The target is a type II toxin-antitoxin system RelE family toxin from Halobacteria.

Target sequence: MTYIIDYNNDAADVYSGIDRNRKDIVVNKLYDIATNEFRQPWEWDYKEVHTRAADGRLRVGDDLRVFMSVDQDAEVLRVSDVGHRENLY

Starting binder sequence: SKKEEERETEAIIKNKAAFMSIYGDDPGFYKQLKEILRKISPEKLKKAYDAMRGKSAKEMLEIIAKLIKENVGDVPESVLKEIEEIVNN

In silico complex, binder last:
Amino acid sequence: MTYIIDYNNDAADVYSGIDRNRKDIVVNKLYDIATNEFRQPWEWDYKEVHTRAADGRLRVGDDLRVFMSVDQDAEVLRVSDVGHRENLY
Amino acid sequence: SKKEEERETEAIIKNKAAFMSIYGDDPGFYKQLKEILRKISPEKLKKAYDAMRGKSAKEMLEIIAKLIKENVGDVPESVLKEIEEIVNN
Repeated sequence: MTYIIDYNNDAADVYSGIDRNRKDIVVNKLYDIATNEFRQPWEWDYKEVHTRAADGRLRVGDDLRVFMSVDQDAEVLRVSDVGHRENLY
Repeated sequence: SKKEEERETEAIIKNKAAFMSIYGDDPGFYKQLKEILRKISPEKLKKAYDAMRGKSAKEMLEIIAKLIKENVGDVPESVLKEIEEIVNN
């Protein structure tokens, strides 16, 4: 199953404060998981949480998190926030 | 169905416009990109989306830029310039 990446807010705002190299890392991770037909959501580095208008959080590298919801029926990953690990507080 | 195909096409348009706008500075750029991408046939939009699989962020930006330049003849010069700056940065 493959997914389309959608942003709850303006994507530029979601990535605000993230440098270019880290934007590349996040985008590559999101497209990799969204377009890999053989991996399921439980095989992603994704943990269900209830925060930041999202149903879960995807780990990207050591210090980045993507807050997103998985809509399997619509085949959409709905990204609501991107941030650093320390911002979880 | 025709409605499901239209939803998929719109999701692909939003995804491509959002992806490139992450790297841009102009708040109106996302909306301009969506309008430009709507001029491209659903088949070409899908083909380009599939081609982004497994690519680096730079390669994906290059695919979107090429898609626009080859298929839309009336792209404003200011938009073309911003696209080139994003791809070449």

All structures and binding outcomes here are computed estimates that only experiments could confirm.

## Trial 1: Y23Q

Problem: You are deciding whether to order the Y23Q variant. Does it bind better or worse than the current lead, which for now is the starting binder?

Solution: Worse; predicted binding drops sharply. Binder Y23, in helix 1, lies against target R20, K23 and D24 and hydrogen-bonds to D24. With glutamine, the binder cannot be placed reliably on the target. Glutamine can hydrogen-bond, but probably cannot replace the ring's broad contact with these side chains. Y23 stays.

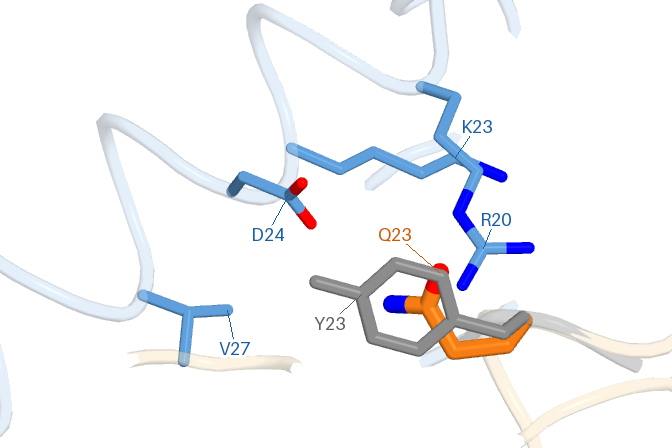
Y23Q laid onto the lead's pose, with the old side chain in gray, the new one in orange and target R20, K23, D24 and V27 in blue. Here and below, any dashes link polar atoms that lie close in one sampled model; the discussion ignores those that don't recur across predictions.

## Trial 2: K55R

Problem: Can the K55R variant out-bind the current lead?

Solution: No, the prediction is roughly a tie. Binder K55 sits in a loop and only grazes target N28, as does arginine, which keeps the positive charge. Elsewhere, the salt bridge from binder K14 to target D6 disappears at no evident cost. The lead is unchanged.

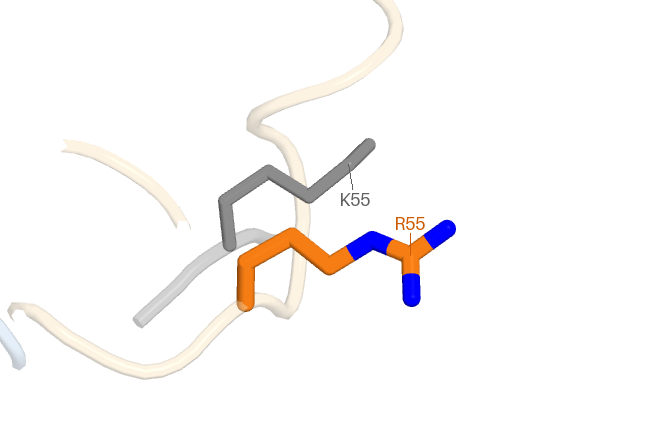
K55R, with no target residue near enough to be drawn.

## Trial 3: I22N

Problem: In which direction does I22N shift affinity for the target?

Solution: Downward; predicted affinity falls steeply. Binder I22, in helix 1, nestles among target A11, Y15 and K23, and its backbone hydrogen-bonds to K23. The variant has no dependable docked structure. A polar amide is probably a poor substitute where isoleucine covers a methyl group, a ring and the carbon chain of a lysine. I22 stays.

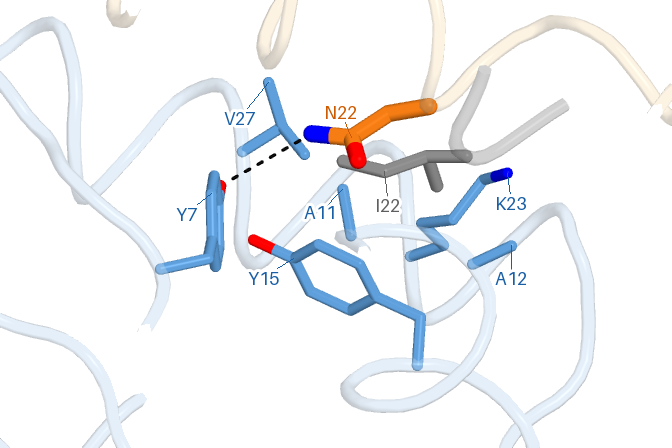
I22N beside target Y7, A11, A12, Y15, K23 and V27.

## Trial 4: Y23F and R53T

Problem: Do Y23F and R53T together strengthen the binder's hold on the target?

Solution: No, predicted binding gets weaker. Y23F removes the hydroxyl that can hydrogen-bond to target D24. R53T shortens and neutralizes a loop residue that touches target T35 and forms a salt bridge with target E37. The variant's placement is uncertain, and the trial cannot divide the blame between the mutations. Neither is kept.

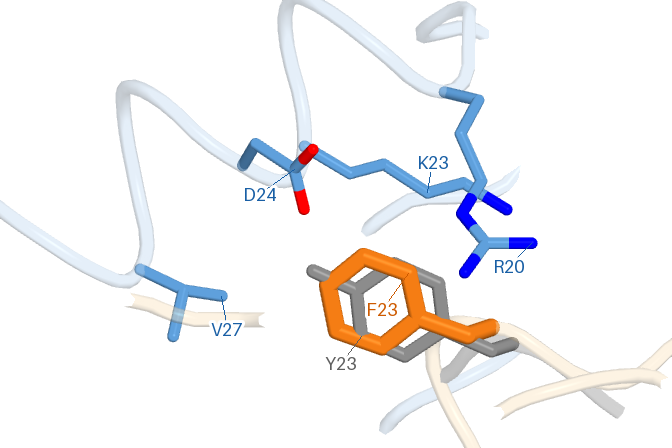
Y23F beside target R20, K23, D24 and V27.

## Trial 5: M60E

Problem: Does M60E weaken the interaction between binder and target?

Solution: Yes, it is predicted to weaken it. Binder M60, in helix 4, rests on target Y31. Glutamate keeps that contact and adds a hydrogen bond to Y31, but the binder shifts. Binder F19, I22 and R53 gain contacts with target Y31, V27 and T2, respectively, while binder A11, K14 and A18 lose theirs with target I4, D6 and Y7. The new bond apparently does not repay the loosening along the target's strand. M60 stays.

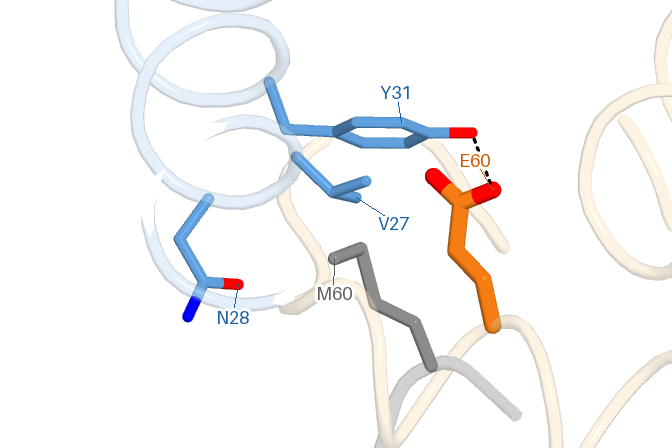
M60E beside target V27, N28 and Y31.

## Trial 6: N15H and Y30E

Problem: Does combining N15H with Y30E strengthen or weaken the complex?

Solution: It strengthens the modelled complex. Binder N15, in helix 1, hydrogen-bonds to target Y31 and the backbone of target I5. Histidine keeps only the backbone bond, but its ring lies against target I4, I5 and Y31.

In helix 2, binder Y30 has no lasting target contact, whereas glutamate hydrogen-bonds to the backbone of target A11, despite approaching the like charge of target D10. The K14 salt bridge to target D6 is lost. Either mutation could account for the gain, and both enter the lead.

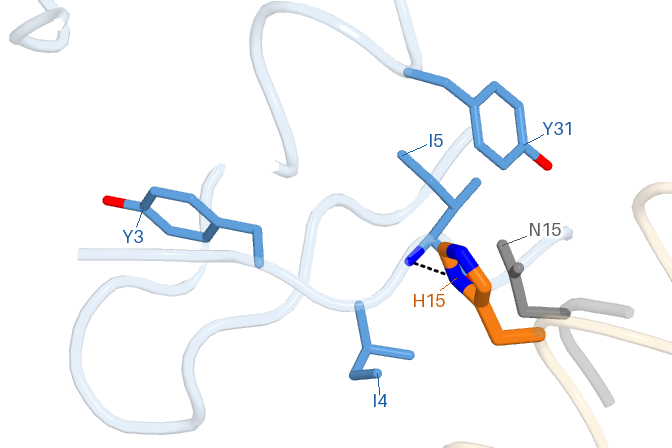
N15H beside target Y3, I4, I5 and Y31.

## Trial 7: F19R

Problem: You are considering an order for the F19R variant. Does it bind better or worse than the current lead?

Solution: Worse; computed binding drops. Binder F19, in helix 1, contacts target V27. Arginine does too, and adds a hydrogen bond to target N28, while binder K14 regains its salt bridge. These gains do not explain the decline, though stripping water from a charged group beside a valine may be costly. The mutation is dropped.

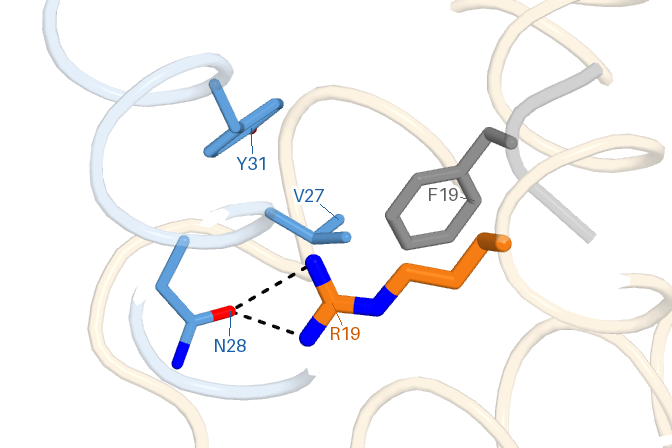
F19R beside target V27, N28 and Y31.

## Trial 8: F19I

Problem: Can the F19I variant out-bind the current lead?

Solution: Yes, it is predicted to. Isoleucine trades phenylalanine's contact with target V27 for one with target Y31, and binder A57 now touches V27. The K14 salt bridge returns, while binder H15 loses its packing against target I5. A compact hydrophobic side chain may let the surfaces fit better than either a ring or a long charged chain. I19 joins the lead.

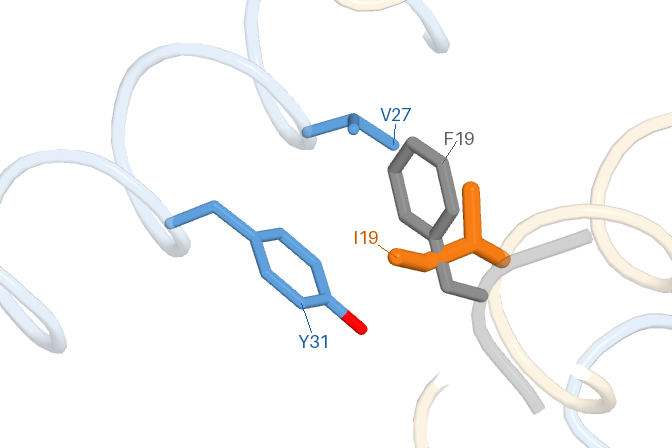
F19I beside target V27 and Y31.

## Trial 9: H15D

Problem: Which way does H15D move affinity for the target?

Solution: Upward; affinity is expected to rise. In the current lead, binder H15 simply leans on target Y31. Aspartate preserves that contact and adds a hydrogen bond to Y31, like the one the original asparagine made. A short carboxylate is a good acceptor for a tyrosine hydroxyl, which plausibly explains the gain. D15 is carried forward.

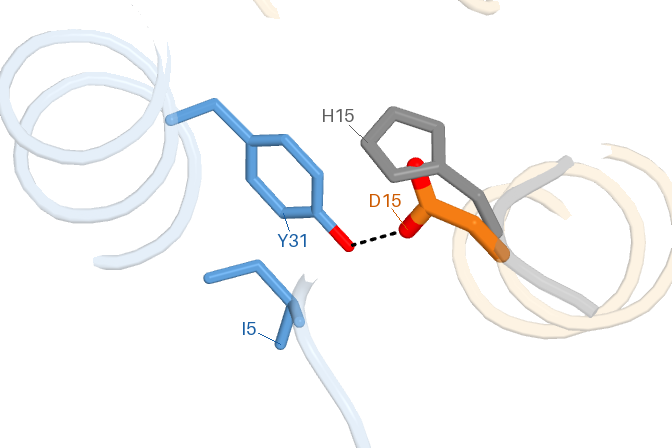
H15D beside target I5 and Y31.

## Trial 10: G28N

Problem: Does G28N strengthen the binder's grip on the target?

Solution: No, predicted binding stays roughly where it is. Binder position 28 lies in helix 2, and neither glycine nor asparagine makes a persistent target contact, so the added amide probably has little to act on. The lead keeps G28.

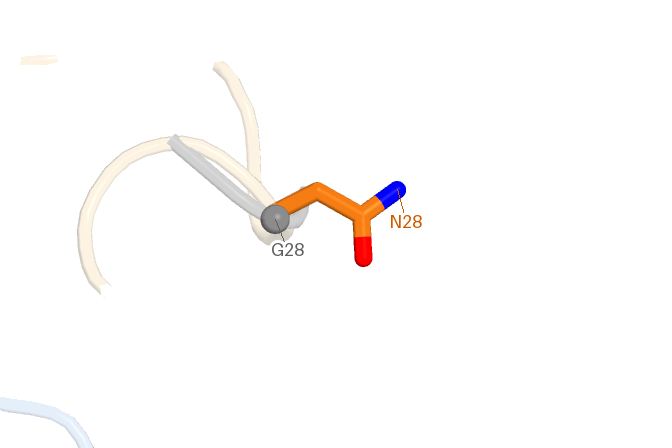
G28N, with no target residue close enough to be shown.

## Trial 11: Y23V

Problem: Does Y23V weaken the interaction with the target?

Solution: Yes, it weakens the predicted interaction greatly, leaving no trustworthy binding arrangement. Valine is probably too short to span target R20, K23 and D24 as tyrosine does, and its side chain cannot hydrogen-bond to D24. Y23 stays.

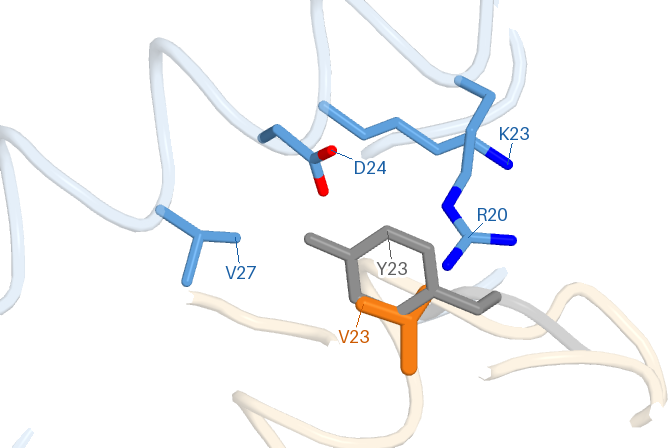
Y23V laid onto the lead's pose, beside target R20, K23, D24 and V27.

## Trial 12: S56L

Problem: Does S56L strengthen or weaken the complex?

Solution: It weakens the modelled complex severely. Binder S56, in the loop just before helix 4, merely brushes target N28, and the leucine variant does not dock convincingly. So light a contact cannot explain the loss. Serines in such places often cap the start of a helix, so leucine may disturb the binder's shape, or it may simply be too bulky. S56 stays.

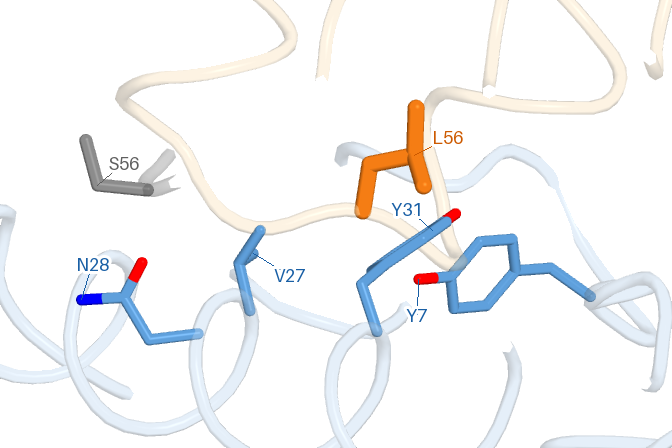
S56L laid onto the lead's pose, beside target Y7, V27, N28 and Y31.

## Trial 13: Y23F

Problem: You are weighing an order for a variant with Y23F alone. Does it bind better or worse than the current lead?

Solution: Worse; predicted binding falls a long way, and the binder's position becomes uncertain. Phenylalanine retains the ring that lies against target R20, K23 and D24 and lacks only the hydroxyl, which points to the hydrogen bond with D24 as important. Since glutamine also fares badly, the site seems to need a polar group held just where tyrosine puts it. Y23 stays.

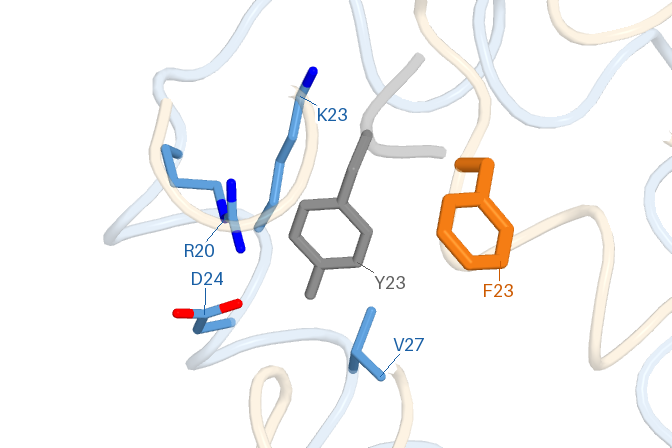
Y23F laid onto the lead's pose, beside target R20, K23, D24 and V27.

## Trial 14: A57Y

Problem: Can the A57Y variant out-bind the current lead?

Solution: No, it is predicted to fall far short. Binder A57, in helix 4, fits against target D24 and V27, and its backbone hydrogen-bonds to target N28. Tyrosine retains only the V27 contact. Binder R53 gains packing against target E37, but binder I22 stops packing against target A11 and K23, and the backbone of binder I86 loses its hydrogen bond to target R20. The large ring likely wedges the surfaces apart. A57 stays.

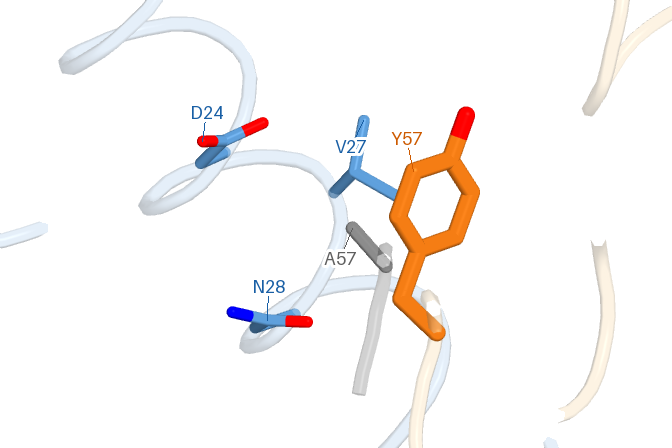
A57Y beside target D24, V27 and N28.

## Trial 15: Y49M

Problem: In which direction does Y49M shift affinity?

Solution: Upward; computed affinity rises. Binder Y49, in helix 3, presses against target I4, which methionine only skims. Meanwhile, binder D15 gains contacts with target I4 and I5 and a hydrogen bond to the I5 backbone. The slimmer, more flexible side chain may give helix 1 room to settle against the target's strand. M49 enters the lead.

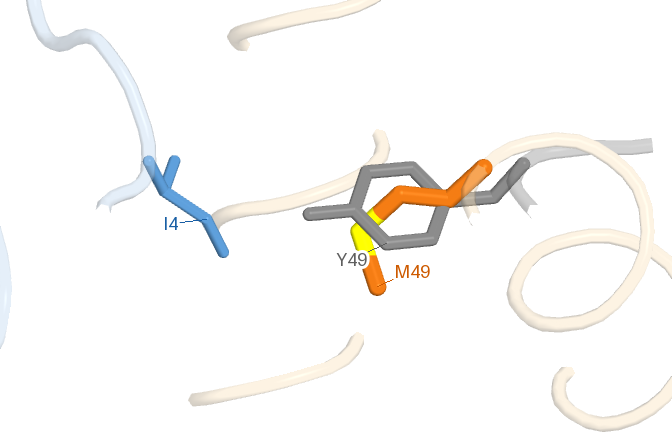
Y49M beside target I4.

## Trial 16: I13T

Problem: Does I13T strengthen the binder's hold on the target?

Solution: No, predicted binding gets much weaker, and no reliable complex emerges. Binder I13 has no consistent target contact, so the interface offers no explanation. It sits in helix 1, which carries many of the contacts, and a smaller, more polar threonine may destabilize that helix or its packing within the binder. I13 stays.

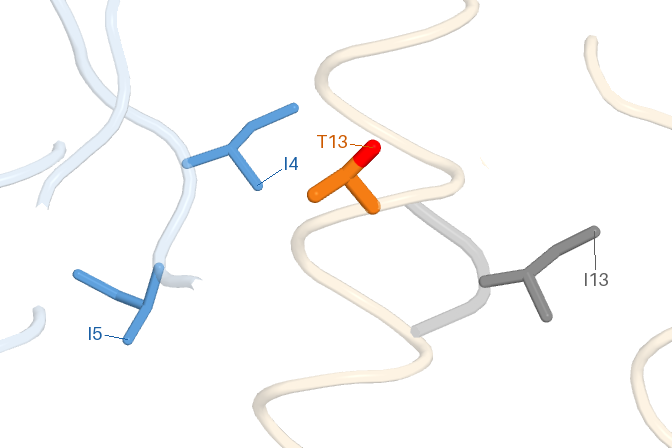
I13T laid onto the lead's pose, with target I4 and I5 drawn.

## The final design

The best design overall carries N15D, F19I, Y30E and Y49M. It is predicted to bind far better than the starting binder, with a confidently modelled interface.

Final binder sequence: SKKEEERETEAIIKDKAAIMSIYGDDPGFEKQLKEILRKISPEKLKKAMDAMRGKSAKEMLEIIAKLIKENVGDVPESVLKEIEEIVNN

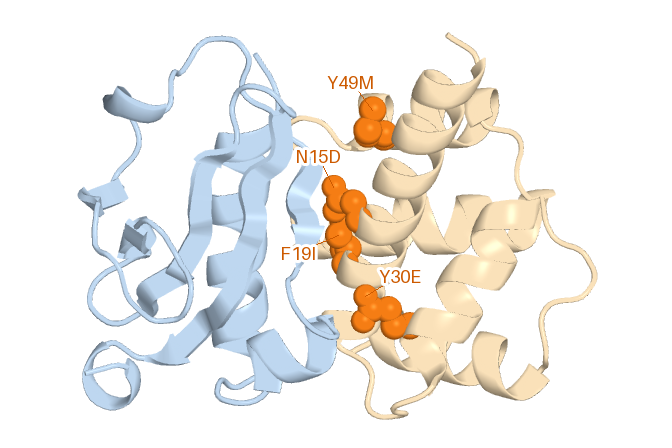
The whole final complex, with the target in pale blue, the binder in pale orange and the side chains that differ from the start as orange spheres.

## What this target wants

The predictions favor an interface carried largely by binder helix 1. They call for tyrosine at 23 to cover target R20, K23 and D24 and hydrogen-bond to D24, and for hydrophobic isoleucine at 22 against target A11, Y15 and K23. Around target Y31, they favor a short hydrogen-bond acceptor at binder 15, best aspartate, a compact hydrophobic residue at 19 and methionine at 60. Binder 57 does best small, and methionine outperforms tyrosine at 49. Binder E30 and R53 also make polar contacts, but neither is tested alone.

The predictions disfavor replacing binder Y23, making 22 polar, adding bulk at 56 or 57, and introducing arginine at 19 or glutamate at 60, even for an extra hydrogen bond. They also favor keeping binder I13, so a residue without target contacts is not necessarily free to change.